The target is a bacterial DUF2132 domain-containing protein, possibly a single domain of it, and its site is a patch of helix and loop residues approached by an 87-residue minibinder.

Target sequence: MISKDPKKDGLAGRVTKLKDSEQRNNPLHGVRLDAILEELVAKLGWEELGKKINIRSFNYDPSIKSSLAFLRKTPWAREKVEQLYLRVIKK

Starting binder: MTLKEKLEIMREKSKEFPKEFQEMFESNINFAFKKLEENGDSDENVEELTSVMLAFIDQVEYMLVTTGMADKKYLEILEEFKKLLLQ

Here is the predicted structure of the unmutated complex.
Amino acid sequence: MISKDPKKDGLAGRVTKLKDSEQRNNPLHGVRLDAILEELVAKLGWEELGKKINIRSFNYDPSIKSSLAFLRKTPWAREKVEQLYLRVIKK
Amino acid sequence: MTLKEKLEIMREKSKEFPKEFQEMFESNINFAFKKLEENGDSDENVEELTSVMLAFIDQVEYMLVTTGMADKKYLEILEEFKKLLLQ
């Protein structure tokens, strides 16, 4: 059972692309990285997020802006964040 | 020296790191090779990927320090990688 989720995205067409492909080269580019991070922070908080993914910007003066800047330059870290999102938010 | 040659040197030397770090190096280096194949060796692409690799090296150092694994030999290798990337 896979097809659920009609069009629940208030923010058009970003969330579903993360299911099969965790790669940013998906046709939609993963343009929702900021939303992914915001949801993870809202659900876990910076402390728990930093424990699960040991990235300096999560553990040292964390902010959405600084963390996005790092994730955009750091493919393995972005992949870990996207994988965590799939496990924690999208289950 | 081309970025590809630098990346190969880094891949070989990264084998001296603990296993989990070797996997991180392999992942980031493979990404850089993929982008070189997709976008070519333009100066802009090479500069961007060099910046990506430098940020990755800084993160590896951070992880070594925070996990109590910052042996002098690893830090010296990371410094060699930075020098190589900045040539």

The site takes in two stretches of the target, one around N54, I55 and R56 and the other running from F70 to K80. At the start, binder helix 2 lies against target P75 and W76, while helix 3 reaches both stretches. All structures and binding outcomes here are computed, and none has been measured. Each variant is made from the best design so far and compared with it, and edited positions always belong to the binder.

The first variant, Y to Q at position 62, is predicted to impair binding. On helix 3, the tyrosine rests against target N54, I55 and R56. With glutamine the binder cannot be placed reliably, which suggests that a flexible amide is a poor substitute for the broad ring. Tyrosine stays.

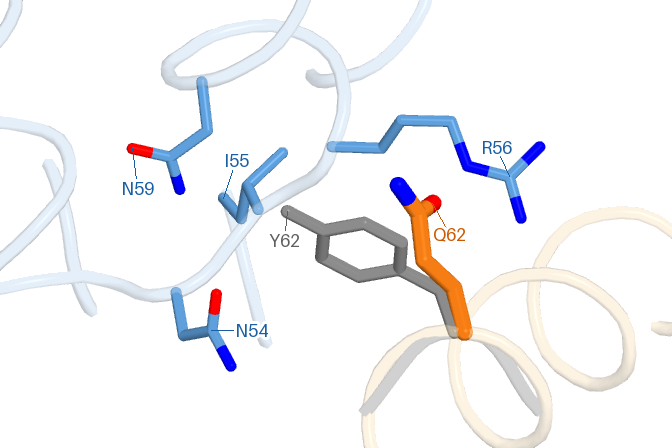
Y to Q at position 62, with the old side chain gray, the new one orange, and target N54, I55, R56 and N59 blue. Throughout, dashed lines are the polar contacts of just the one model drawn; the text goes by what most predictions agree on, which may be fewer bonds.

Changing D to Q at position 58, also on helix 3, comes out behind in the prediction. The aspartate only grazes target R56, yet the variant has no dependable pose. Losing a negative charge near the arginine may matter, but so faint a contact explains little.

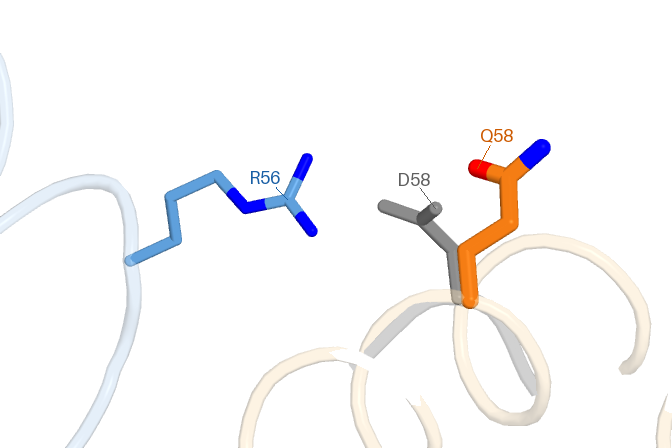
D to Q at position 58, beside target R56.

N to S at position 28 is predicted to improve binding greatly. The helix 2 asparagine lies against target W76 and hydrogen-bonds to its backbone. Serine also bonds to W76, while binder S27 now packs there and bonds to the backbone, and binder F31 reaches target K73. The smaller side chain probably lets the helix settle closer. The edit is carried forward.

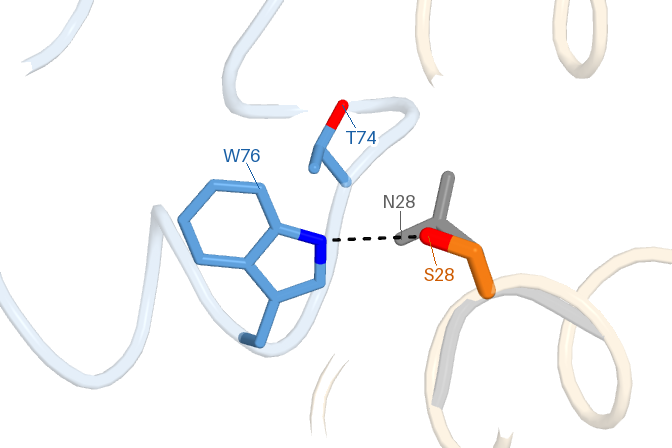
N to S at position 28, with target T74 and W76.

With F to Y at position 31, the variant falls far behind in the prediction. The phenylalanine, on helix 2, leans on target K73 and P75, whereas tyrosine yields no convincing complex. The only addition is a hydroxyl, which may find neither room nor a partner against the proline ring and the lysine's carbon chain.

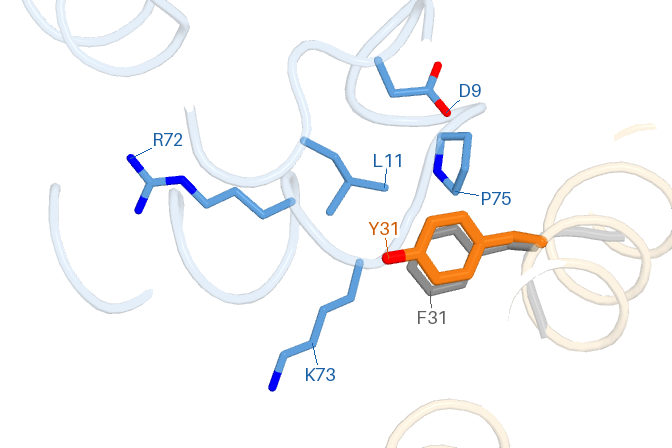
F to Y at position 31, near target R72, K73 and P75.

Predicted binding is severely impaired by Y to H at position 62. In the best design so far, the tyrosine contacts target N54, R56 and Y60 and hydrogen-bonds to target N59. Histidine leaves the binder's placement uncertain, perhaps because its smaller, more polar ring cannot span the same surface.

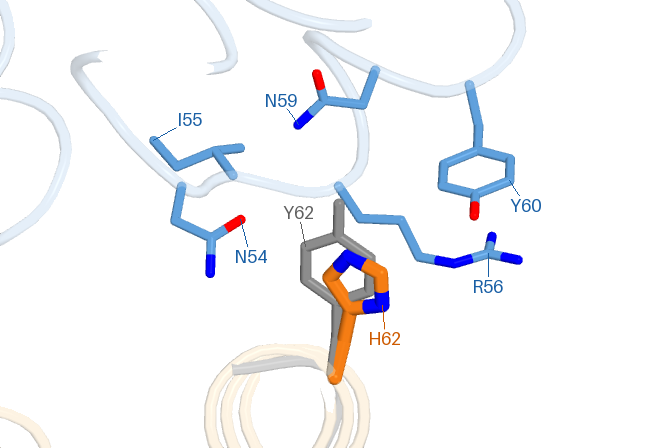
Y to H at position 62, among target N54, R56, N59 and Y60.

S to H at position 28 comes out far behind in the prediction. Serine makes a hydrogen bond to target W76, and no reliable pose emerges once it is replaced. A bulky ring plausibly holds helix 2 away from the tryptophan, in keeping with the gain seen on shrinking this residue.

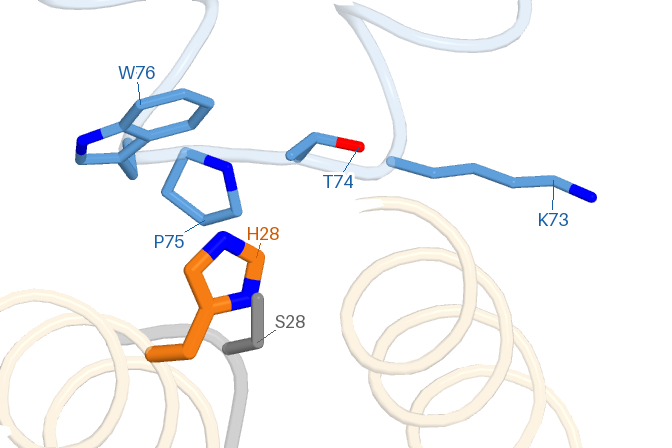
S to H at position 28, facing target K73, T74, P75 and W76.

The edit F to E at position 31 is predicted to impair binding sharply. The ring that covers target K73 and P75 is gone, and the complex is no longer well defined. Although glutamate could in principle pair with lysine, this patch appears to prefer nonpolar contact.

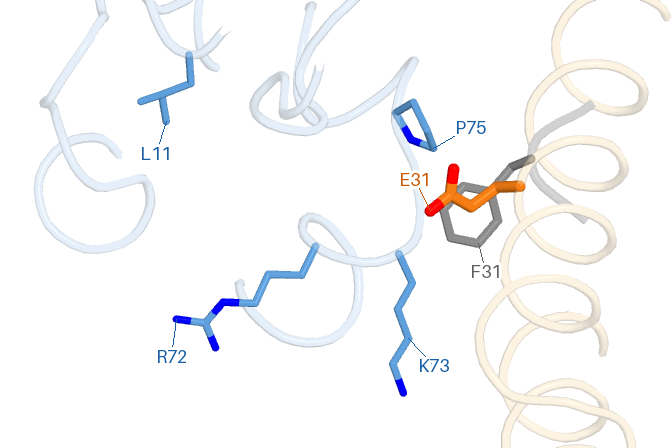
F to E at position 31, with target L11, R72, K73 and P75.

One variant combines M to I at position 10, M to K at position 24 and Q to E at position 59, and it comes out ahead in the prediction. Position 10, on helix 1, has no lasting target contact either way. On helix 2, lysine lies along target W76 as methionine does. On helix 3, glutamate keeps the glutamine's packing against target F70 and W76 and its bond to the R56 backbone, gives up the bond to the N54 backbone, and adds contact with target I55. Binder Y62 also gains a hydrogen bond to target N54. A carboxylate is a good acceptor for a backbone amide, but no single edit can be credited. All three are kept.

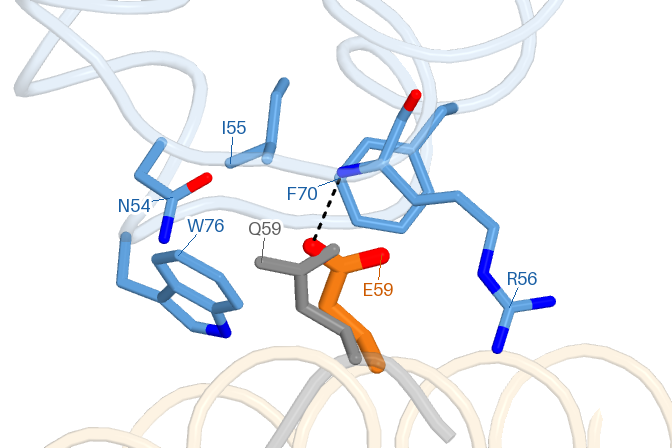
Q to E at position 59, amid target N54, I55, R56, F70 and W76.

M to Q at position 63 is predicted to improve binding. This helix 3 residue trades packing against target W76 for a hydrogen bond to the backbone of target N54, and the binder shifts on the site. An amide can satisfy exposed loop backbone as methionine cannot, which may explain the gain, though the shift could also contribute. Glutamine is retained.

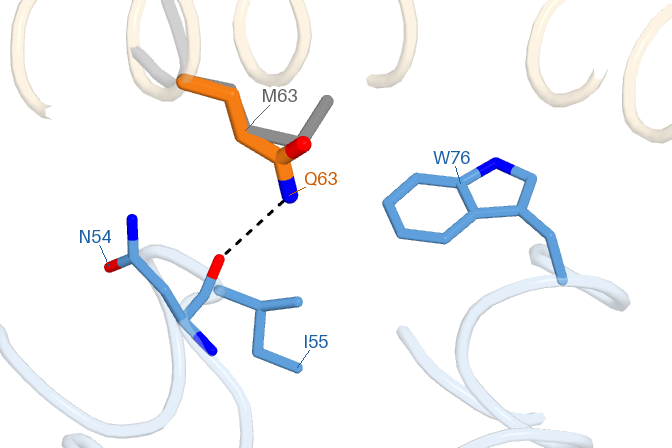
M to Q at position 63, with target N54, I55 and W76.

Predicted binding is essentially unchanged by E to K at position 38. Neither side chain at this helix 2 position keeps in touch with the target, which is probably why reversing the charge matters so little. The edit is not adopted.

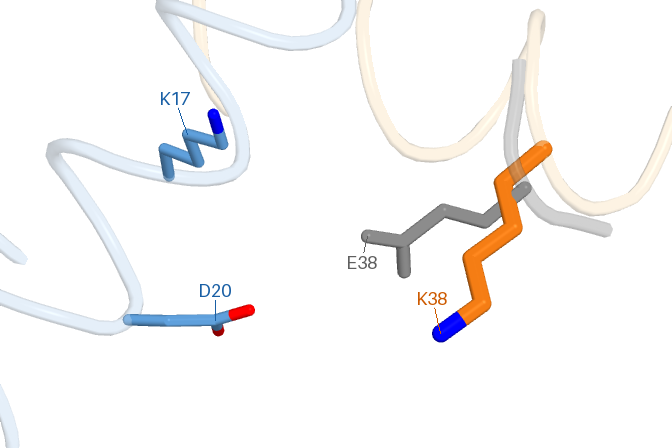
E to K at position 38, shown with target K17 and D20.

E to D at position 38 comes out about level in the prediction. The shorter acid, like the longer one, has no persistent partner on the target, and glutamate remains.

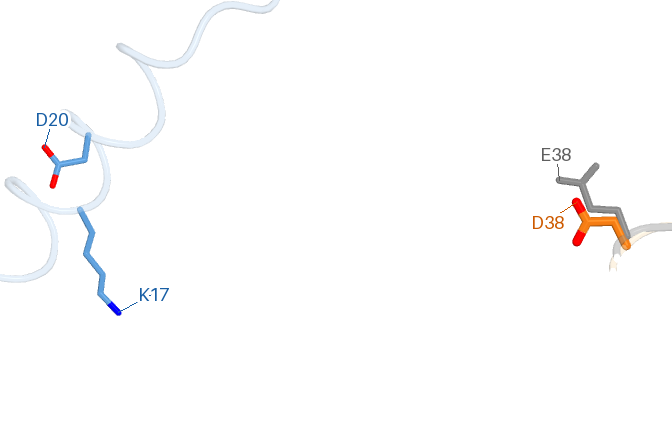
E to D at position 38, shown with target K17 and D20.

Changing A to I at position 55 puts the variant ahead in the prediction. The alanine on helix 3 makes no consistent contact, whereas the new isoleucine reaches target F70. A larger, branched hydrocarbon likely fills unused space beside the aromatic ring. This variant becomes the best design so far.

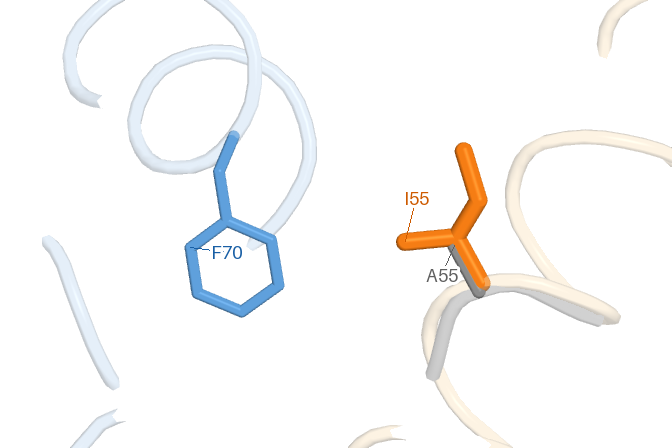
A to I at position 55 of the binder, beside target F70.

Together, F to W at position 31, F to V at position 56 and Y to A at position 62 are predicted to impair binding heavily. Beforehand, binder F31 meets target K73 and P75, binder F56 on helix 3 meets target W76, and binder Y62 covers target N54, I55 and R56 while bonding to N54 and N59. Enlarging one ring and removing the others leaves no trustworthy pose, and the loss cannot be divided among the edits.

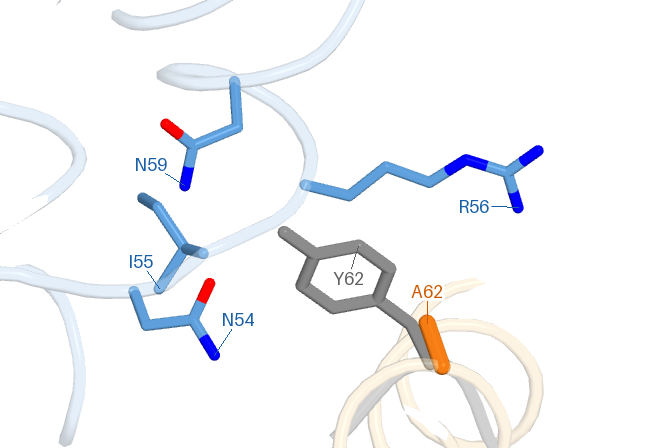
Y to A at position 62, with target N54, I55, R56 and N59.

Y to F at position 62 comes out behind in the prediction. Phenylalanine still lies against target N54, I55 and R56 and also touches target Y60, but the hydrogen bonds to N54 and N59 disappear. The ring thus seems sufficient to hold the pose, with tyrosine's hydroxyl adding something that the extra packing does not replace.

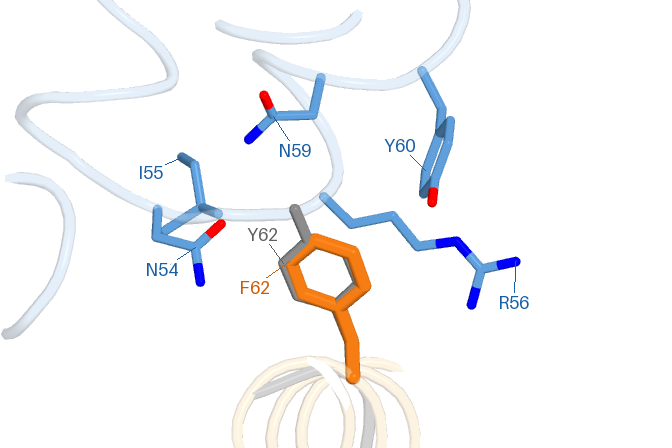
Y to F at position 62, among target N54, I55, R56, N59 and Y60.

A variant carrying S to D at position 28, F to Y at position 31 and E to Q at position 59 falls far behind in the prediction. The original residues engage target W76, the K73 and P75 patch, and the R56 backbone, respectively, and their replacements give no clear binding arrangement. Tyrosine at position 31 is damaging alone in an earlier design and might suffice here, so the effects of the other edits remain open.

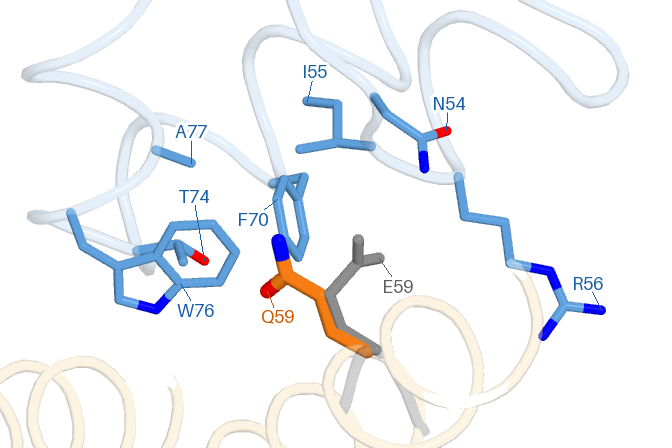
E to Q at position 59, near target I55, R56, F70 and W76.

Combining K to L at position 24, S to F at position 27 and Y to R at position 62 is predicted to impair binding greatly. Binder K24 and S27 both rest on target W76, with the serine bonded to its backbone, while binder Y62 lies against target R56 and its neighbors. The variant cannot be positioned with confidence. Phenylalanine may crowd W76 and arginine may repel R56, but neither edit is tested alone.

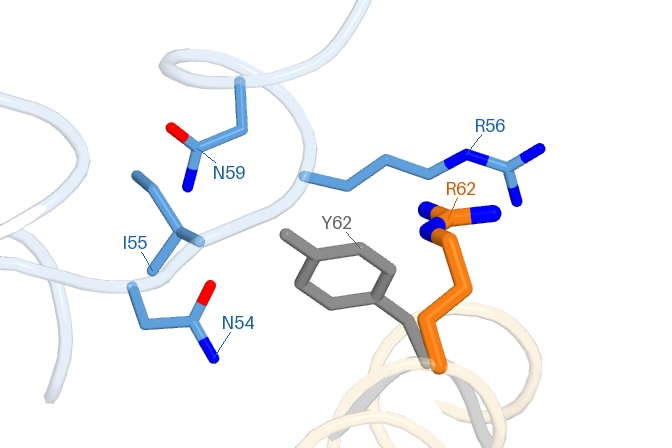
Y to R at position 62, facing target N54, I55, R56 and N59.

F to Q at position 56 leaves the variant far behind in the prediction. The phenylalanine presses against target W76, and with glutamine no credible complex forms in the model. This single edit points to a need for nonpolar bulk beside the tryptophan, although the ring might also support the binder's own fold.

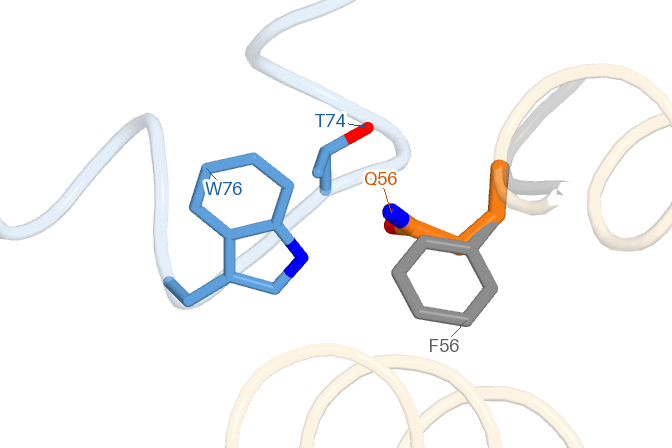
F to Q at position 56 of the binder, with target T74 and W76.

S to T at position 28, E to K at position 59 and Q to S at position 63 together impair predicted binding severely. The replaced residues hydrogen-bond to target W76, the R56 backbone and the N54 backbone, respectively, and the variant has no settled pose. Threonine adds bulk, lysine cannot accept a hydrogen bond as glutamate does, and serine has less reach than glutamine. Any of these could be responsible.

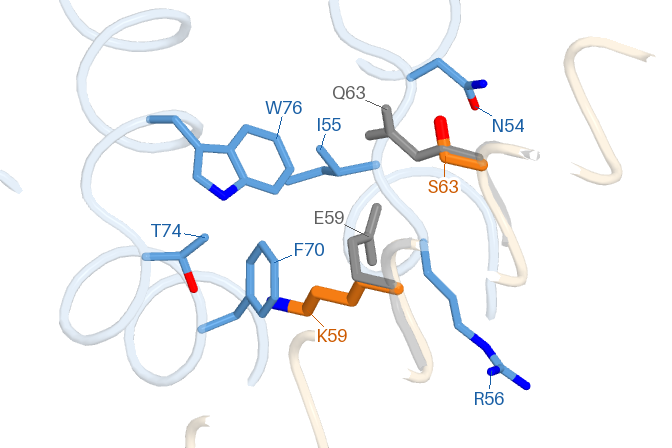
E to K at position 59 and Q to S at position 63, near target N54, I55, R56, F70 and W76.

With K to T at position 24, the variant comes out behind in the prediction. Both residues touch target W76, and threonine removes a positive charge close to target K80, so the contacts alone do not explain the loss. A long side chain, whether lysine or the original methionine, may cover the tryptophan better than a short, branched one.

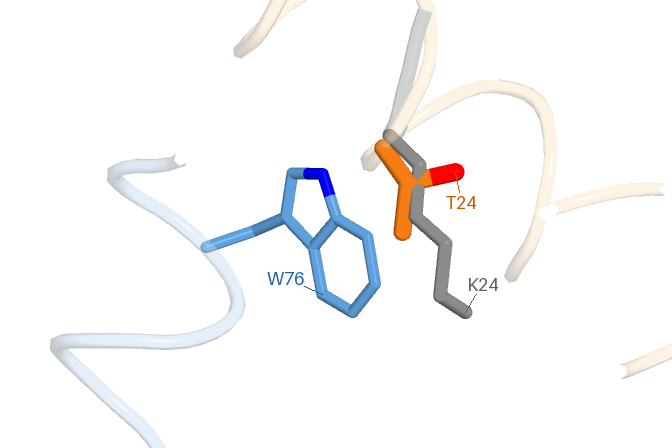
K to T at position 24, beside target W76.

The best design overall is the one reached with A to I at position 55: MTLKEKLEIIREKSKEFPKEFQEKFESSINFAFKKLEENGDSDENVEELTSVMLIFIDEVEYQLVTTGMADKKYLEILEEFKKLLLQ

It also carries M to I at position 10, M to K at position 24, N to S at position 28, Q to E at position 59 and M to Q at position 63. It comes out far ahead of the starting binder in the prediction, and its interface is modelled with confidence.

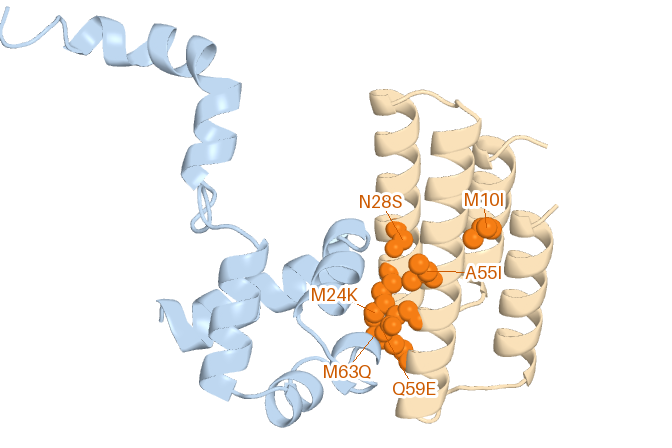
The final complex, with the target pale blue, the binder pale orange and the side chains that differ from the start as orange spheres.

The predictions favor a binder that surrounds target W76, using small serines at positions 27 and 28 for hydrogen bonds, phenylalanine at 56 and a long side chain at 24. They also favor nonpolar cover nearby, with phenylalanine at 31 against target K73 and P75, valine at 52 against K73, and isoleucine at 55 against target F70. The target stretch from N54 to N59 is best met by hydrogen-bonding groups: glutamate at 59 for the R56 backbone, glutamine at 63 and threonine at 66 for N54, and tyrosine at 62, which supplies both a ring and a hydroxyl. Of these, positions 52 and 66 are never varied, and 27 and 59 change only alongside others. The predictions argue against a bulky residue at 28, added polarity at 31 or 56, threonine at 24, glutamine in place of the aspartate at 58, and every tested replacement for the tyrosine at 62.